Fitting a nanobody to a CULT domain

A binder to the CULT domain-containing protein of a Leptospiraceae bacterium faces a mixed chemical problem. The site combines tryptophans and aliphatic side chains, which are suited to burial, with arginines, histidines and amides, which generally need polar partners once water is displaced.

The target sequence was: MRLIPLAEQKPGSEYPDAVRELLRSRNTKLRDAEETRELHQKERSEYAPWLVCARCAEPITMPENACSVDGRHRHICTNPQGITFEIGCFTQAPGVQTVGPEIIEHTWFAHYAWRIALCSRCHTHLGWCYTQERSADTDTLTKFAGLILNRLRAGNMPGSFS

The starting nanobody, of 120 residues, was: QVQLQESGGGLVQAGGSLRLSCAASGSTSGIYFIGWYRQAPGKEREFVAGIRKDGRISYADSVKGRFTISRDNDTVYLQMNSLKPEDTAVYYCAAKVIRNPYGQGVDEYWGQGTQVTVSS

Computed backbone of the complex, before any changes:
């Protein structure tokens, strides 16, 4: 049995402004591959911006990991209890840990099983990690994370190198 | 469905110690994580320390080495040593519960908070 996602709501003013700006600037300013490469190198040499857990500042993912699944980065999804989330898709989220088995029931992404993803430090529920079932399509992601965007904020935590 | 009672707050001089307690009652078998959080006036609530059901412990960087979390049955303790004025806050206990493994969600329950004041 699978819940049908609610109709997409307008992207929210509920995002922290800094998270929305980081995600928007990645998508709208980059047109030239070399200009993009030079900008990323400068940002990495001076600091490495992160999306961090809003509750404890644990580094969760980087804005360059943002991706689209089913044609969109942002999705409005409602769970079986009627709670609605706005999630962003990311190719990886090293700051989360998953709990429980892979579950297909109620998945919001066809052919992807989900696991609850928690902040590795404070265990705030940050979203879900998705893994494609064994019949993988070569032009879709094998796995990705759907992260609840209003539970993240912008941070300048360069990780272990600083 | 889960009730949390904090105790042990108070006024202490810098360098001193306090021990906070968080007693959980009600439907406690579903609790996955119990954590301590704090909120100073004009600031957002921040994580302090937490303990998982499996016993794994985590701390915020600002308290590592000074604070120790432990558990005895349904009571979680926060031993706070070498207290600094910047540790002054209302300290909250919260429990995180996964009620339905197929439900795609986590519930949170919060205590009432206990004041900790560290004078210089």
């Amino acid at each position: 049995m699978r819940l049908i996602p609610l109709a997409e709501q307008k992207p929210g003013s509920e995002y922290p402004d800094a998270v929305r700006e980081l995600l928007r600037s990645r998508n709208t300013k980059l047109r030239d591959a070399e200009e993009t490469r030079e900008l990323h190198q400068k940002e990495r040499s001076e600091y490495a911006p992160w999306l961090v857990c809003a509750r404890c500042a644990e580094p969760i993912t980087m804005p360059e990991n943002a991706c689209s699944v089913d044609g969109r980065h942002r999705h409005i999804c409602t769970n079986p209890q009627g709670i609605t989330f706005e999630i962003g898709c990311f190719t990886q989220a090293p700051g989360v840990q998953t709990v429980g088995p892979e579950i297909i029931e109620h998945t919001w992404f066809a052919h992807y099983a989900w696991r609850i993803a928690l902040c590795s430090r404070c265990h705030t529920h940050l979203g879900w990690c998705y893994t494609q079932e064994r019949s993988a399509d070569t032009d879709t992601l094998t796995k990705f994370a759907g992260l609840i965007l209003n539970r993240l904020r912008a941070g300048n935590m360069p990780g272990s190198f600083s | 469905q889960v009730q949390l009672q904090e105790s042990g707050g108070g006024l202490v001089q810098a360098g001193g110690s306090l021990r906070l307690s968080c007693a959980a009652s009600g439907s406690t078998s579903g609790i996955y994580f119990i954590g301590w959080y704090r909120q100073a006036p004009g600031k957002e609530r921040e994580f302090v320390a937490g303990i998982r059901k499996d016993g794994r412990i985590s701390y915020a960087d600002s308290v590592k080495g000074r604070f120790t979390i432990s558990r005895d049955n349904d009571t979680v303790y926060l031993q706070m040593n070498s207290l600094k004025p910047e540790d002054t806050a209302v300290y909250y206990c919260a429990a995180k519960v996964i009620r339905n493994p197929y439900g795609q969600g986590v519930d949170e329950y919060w205590g009432q908070g206990t004041q900790v004041t560290v004078s210089s």

All structures were modelled and all binding outcomes predicted from them, with nothing measured. Numbering is sequential along each chain and follows no antibody scheme. Mutated residues belong to the binder, and their contact partners to the target. Each mutant combined several mutations and was compared with the best design so far.

With valine in place of Tyr32, arginine in place of Gln104 and proline in place of Gly105, interaction was predicted to be strongly disfavoured. The mutant could not be placed reliably on the target. Tyr32 had rested against Leu118 and His123, while Gln104 had hydrogen-bonded to Asn79 and His106 among the target's Trp108, Trp114 and Trp128. Disturbing both patches may have been too costly.

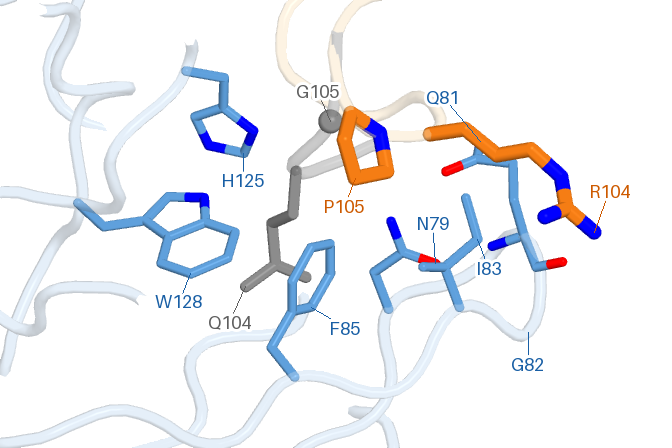
Arginine at 104 and proline at 105, overlaid on the earlier pose near target Asn79, Phe85 and Trp128, with old side chains gray, new ones orange and target residues blue. Here and below, any dashes link polar atoms that lie close in one sampled model; a bond that most other predictions lack is treated as absent in the text.

Tyrosine in place of Lys96, isoleucine in place of Pro101 and asparagine in place of Gly105 likely favoured complex formation, and were carried forward. Lys96 had held a positive charge near the target's Arg55. Tyrosine hydrogen-bonded to that arginine instead, and the binder's Glu108 gained a salt bridge to it, suggesting relief of repulsion. Ile101 settled against the target's Pro101, whereas Asn105 made only glancing contact.

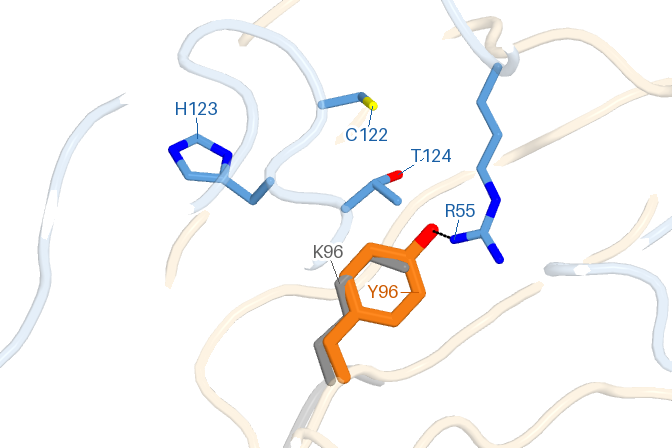
Tyrosine in place of Lys96, beside target Arg55, His123 and Thr124.

Leucine in place of Phe33, with phenylalanine in place of both Arg52 and Ile101, hurt predicted binding. Phe101 spread over the target's Gly100, Pro101 and Ile103, and position 52 exchanged His123 for Val99. However, position 33 lost Cys122, and the binder's Phe47 lost Cys56 and its backbone hydrogen bond to Arg55. The larger hydrophobic groups may have shifted the framework's seating.

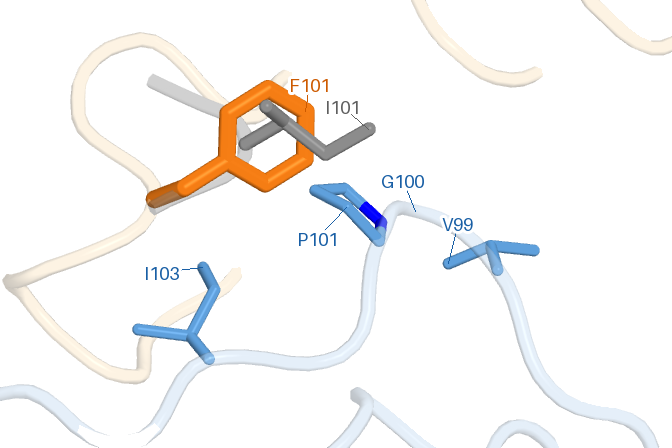
Phenylalanine in place of Ile101, beside target Val99, Pro101 and Ile103.

Methionine in place of Tyr32, glutamine in place of Arg52, aspartate in place of Tyr96 and alanine in place of Gly103 made the modelled nanobody bind far worse. Gln52 and Ala103 gained hydrogen bonds to His123 and Asn79, respectively, but Met32 had no lasting partner. Asp96, though opposite in charge to the target's Arg55, lost the bond to it, perhaps for lack of reach.

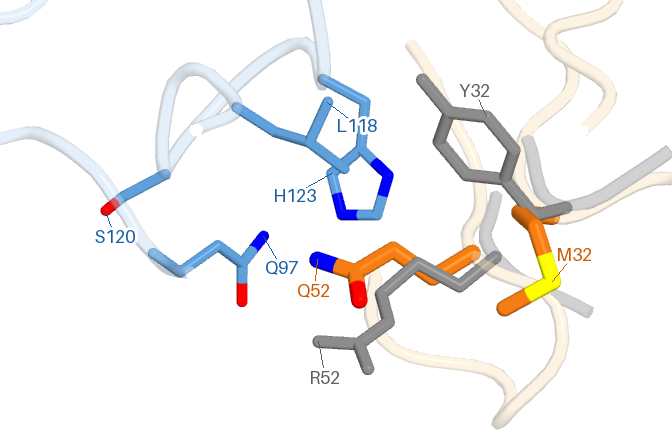
Glutamine at 52 and methionine at 32, near target Gln97, Leu118 and His123.

The modelled complex suggested that serine in place of Tyr32, tyrosine in place of Phe33 and asparagine in place of Ser58 greatly loosened binding. Asn58 preserved the hydrogen bond to the backbone of Arg121, and Tyr33 added another. Ser32, however, gave up Leu118 and only grazed His123. This was the clearest loss, although its contribution was not isolated.

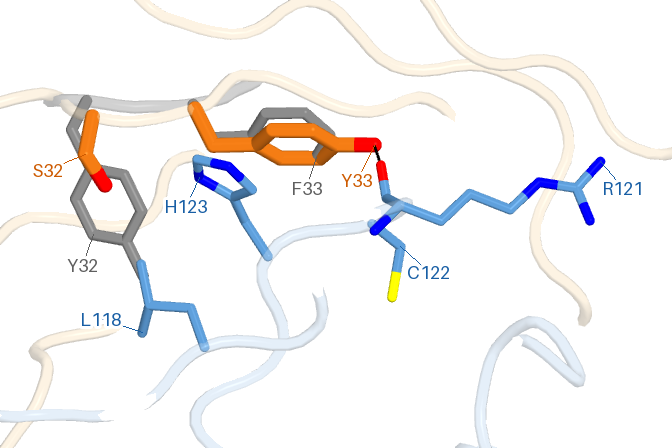
Tyrosine at 33 and serine at 32, near target Leu118, Arg121 and His123.

With alanine in place of Phe33, threonine in place of Ser58, leucine in place of Tyr102 and aspartate in place of Gly103, interaction was predicted to be favoured, and this became the best design so far. Where glycine had offered little, Asp103 hydrogen-bonded to Gln81 and, through its backbone, to Asn79, plausibly because amides readily donate such bonds. Ala33, Thr58 and Leu102 retained His123, Arg121 and Ile103, respectively. The binder's Phe47 again lost its bond to Arg55, which was therefore dispensable.

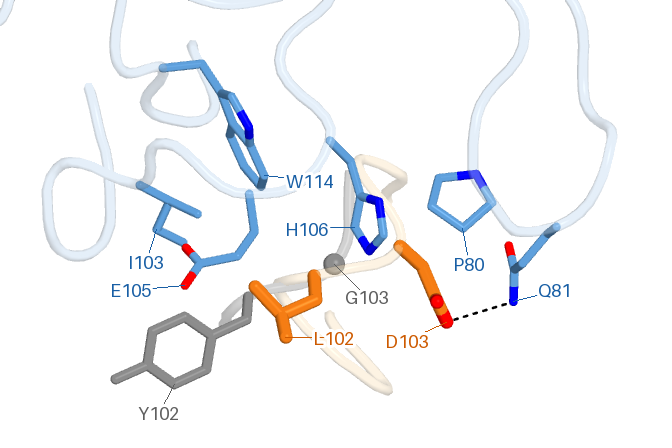
Leucine at 102 and aspartate at 103, near target Gln81, Ile103 and His106.

Glutamine in place of Tyr32, tyrosine in place of Gly50 and alanine in place of Ile98 likely disfavoured complex formation severely. No dependable pose emerged. Tyr32 and Ile98 had covered the hydrophobic Leu118 and Ile116, and Gly50 had lain close to His123, where a ring might not fit.

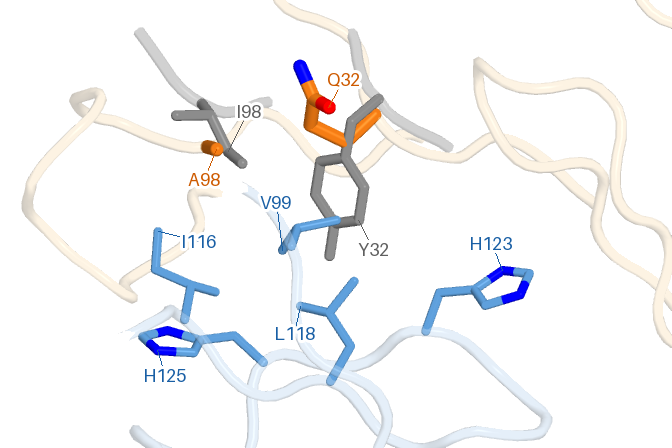
Glutamine at 32 and alanine at 98, overlaid on the earlier pose near target Ile116 and Leu118.

Glycine in place of Tyr32, serine in place of Gly50, glutamate in place of Asp103 and leucine in place of Gln104 badly hurt predicted binding. The pose was again uncertain, leaving the cause unresolved. Leucine might seem suited to the target's tryptophans, but its side chain could not reproduce the hydrogen bond from Gln104 to the backbone of His106.

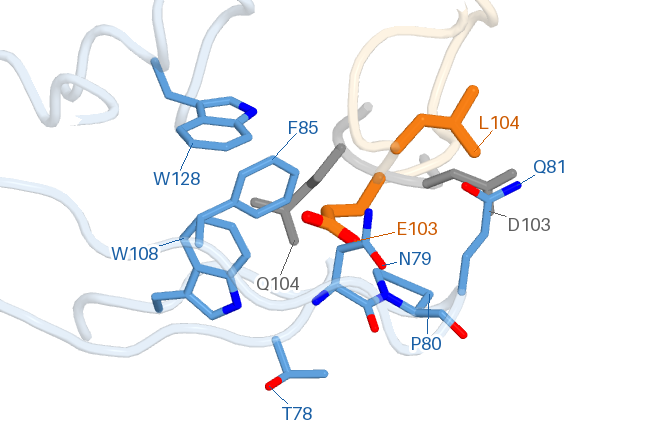
Leucine at 104 and glutamate at 103, overlaid on the earlier pose near target Asn79, Gln81 and Trp128.

Asparagine in place of Tyr32, serine in place of Arg56, glycine in place of Asp103 and aspartate in place of Asn105 made the nanobody a far poorer predicted binder. The hydrogen bonds from positions 103 and 105 to Gln81 disappeared, as did that from 56 to Gln97, and Asn32 merely brushed Val99 and Leu118. Leaving Gln81 without partners may have contributed.

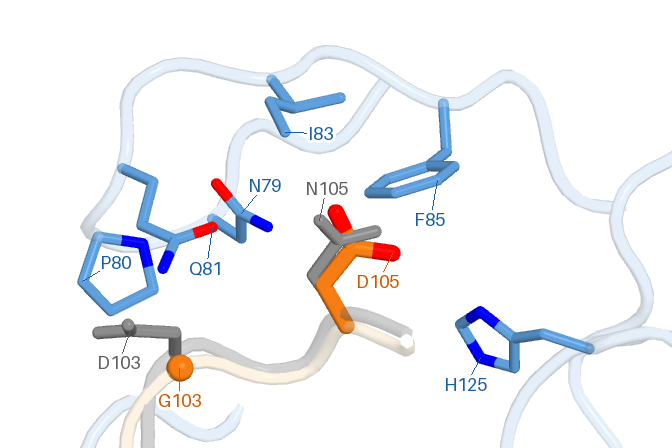
Aspartate at 105 and glycine at 103, near target Asn79, Gln81 and Phe85.

The modelled complex suggested that glutamate in place of Tyr32, methionine in place of Ile34 and glycine in place of both Arg56 and Gln104 tightened binding, and these mutations were kept. Glu32 lay against Val99 instead of Leu118, showing that tyrosine was not required. Gly104 surrendered the side-chain packing among the tryptophans but formed a backbone hydrogen bond to Trp128. Met34 and Gly56 had no persistent contacts, and Asp103 lost its bond to Gln81. With so much lost, the contacts did not readily explain the gain.

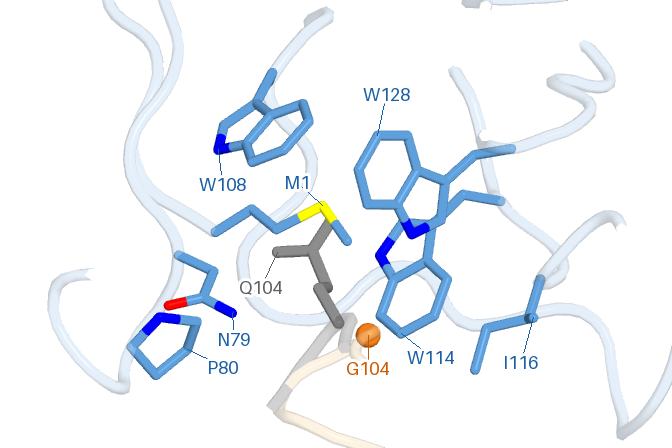
Glycine in place of Gln104, near target Trp108, Trp114 and Trp128.

With serine in place of Thr58, lysine in place of Tyr96, glutamine in place of Gly104 and glycine in place of Asn105, predicted interaction was essentially unaffected, and these reversions were not adopted. Lys96 again put like charge beside Arg55, and Gly105 lost the bond to Gln81. Gln104 recovered its tryptophan contacts, however, and the binder's Asp103 bonded to Gln81 again, so gains and losses may have cancelled.

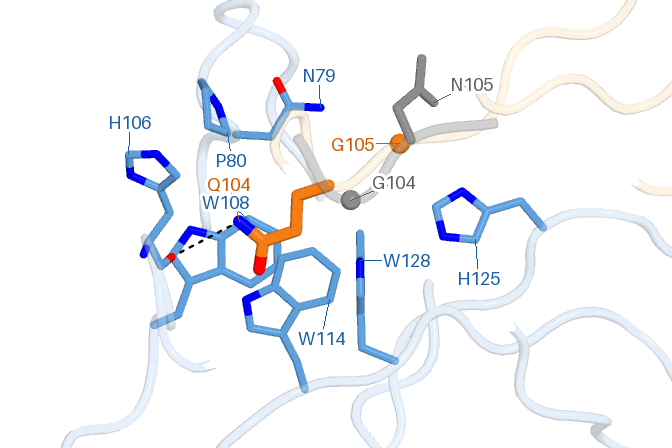
Glutamine at 104 and glycine at 105, near target Asn79, His106 and Trp128.

Arginine in place of Ile51, leucine in place of Ile101, aspartate in place of Gly104 and isoleucine in place of Val106 likely disfavoured complex formation by a wide margin. Ile106 added Leu118 and Asp104 bonded to Asn79, but the binder's Asp103 lost Asn79 and Gln81. Leu101 traded Ile103 for the target's Pro101, and Arg51 remained peripheral. Possible penalties were a carboxylate buried against Trp114 and Trp128 and the approach of the binder's Lys64 to Arg121.

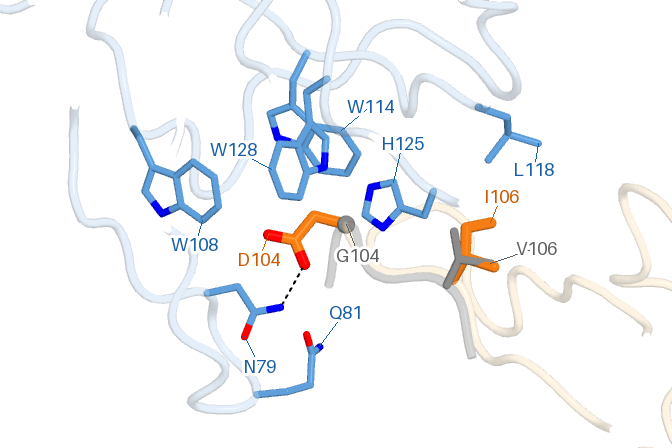
Aspartate at 104 and isoleucine at 106, near target Asn79, Leu118 and Trp128.

Arginine in place of Thr58, proline in place of Leu102 and glycine in place of Asp103 greatly hurt predicted binding. Arg58 still lay against Arg121 but lost the bond to its backbone. Pro102 moved to His106, the binder's Ile101 also left Ile103, and Gly103 lost its hold on Asn79 and Gln81, suggesting that the CDR3 loop had slipped.

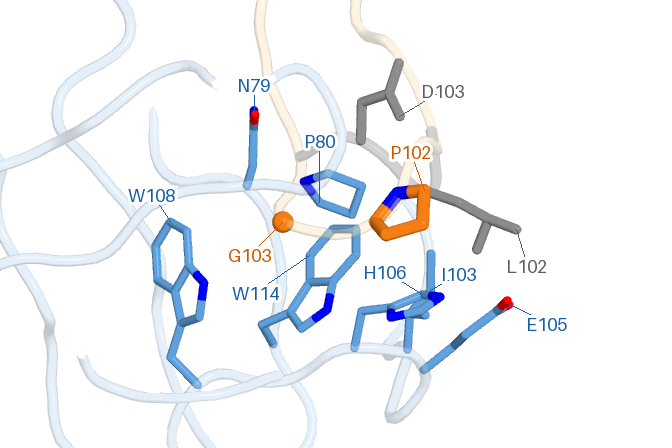
Proline at 102 and glycine at 103, near target Asn79, Ile103 and His106.

Aspartate in place of Gly50, isoleucine in place of Thr58, tryptophan in place of Tyr96 and proline in place of Asn105 made the expected binding far worse. No credible placement was found. The latter three mutations removed polar groups that had bonded to Arg121, Arg55 and Gln81, and aspartate may have crowded His123.

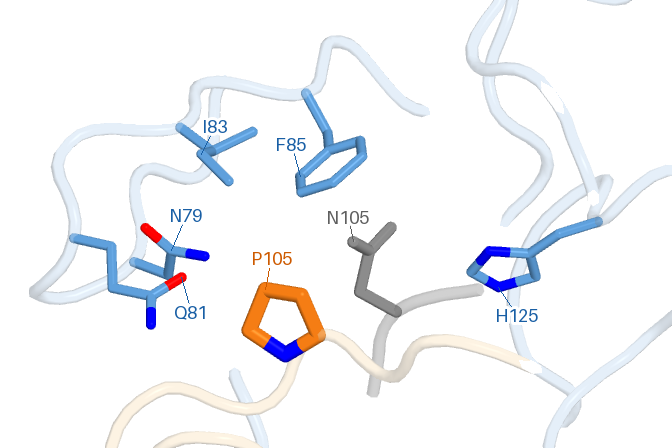
Proline in place of Asn105, near target Gln81, Phe85 and His125.

The modelled complex suggested that threonine in place of Ile57, histidine in place of Tyr96 and glutamate in place of Arg99 did not appreciably change binding, and they were not retained. Positions 57 and 99 stayed clear of the target. His96 lost Arg55 but hydrogen-bonded to the backbone of Cys122 and His123, apparently an even exchange.

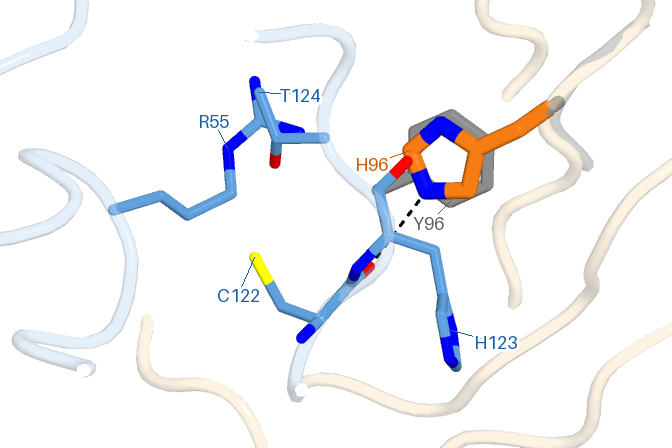
Histidine in place of Tyr96, beside target Arg55, Cys122 and His123.

The best design overall was the mutant that introduced Glu32, Met34, Gly56 and Gly104. It also carried Ala33, Thr58, Tyr96, Ile101, Leu102, Asp103 and Asn105, and was predicted to bind far better than the starting nanobody, with a confidently modelled interface.

Its sequence was: QVQLQESGGGLVQAGGSLRLSCAASGSTSGIEAMGWYRQAPGKEREFVAGIRKDGGITYADSVKGRFTISRDNDTVYLQMNSLKPEDTAVYYCAAYVIRNILDGNVDEYWGQGTQVTVSS

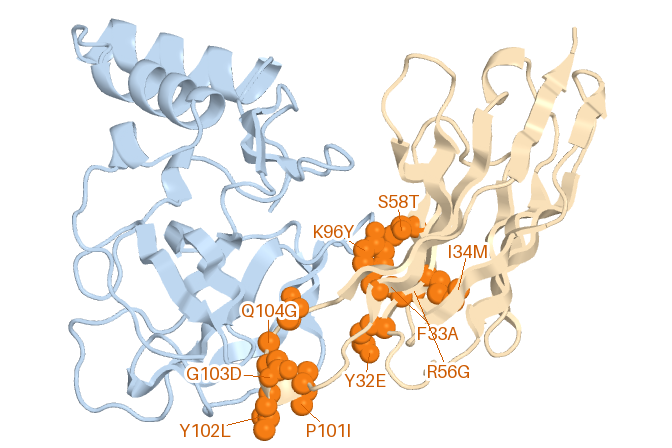
The final complex, with the target pale blue, the binder pale orange and side chains that differ from the start as orange spheres.

Since no mutation was tested alone, the preferences remained inferences. Around the target's Arg55 and Arg121 to His123, the predictions favoured aromatic packing from binder Tyr37 and Phe47, salt bridges from Asp61 and Glu108, a small hydroxyl side chain at 58 and a hydrogen-bonding ring at 96. In CDR3, they favoured aliphatic residues at 98 and 106 against the target's Ile116 and at 101 and 102 against its Ile103, with Asp103 and Asn105 facing its Asn79 and Gln81. Binder position 104, beside the tryptophans, accommodated glycine or glutamine, and position 32 tyrosine or glutamate. The choices to avoid, seen only in mutants with much poorer predictions, included any side chain tried at 50, proline at 102 or 105, arginine or isoleucine at 58, and a charged residue or leucine at 104.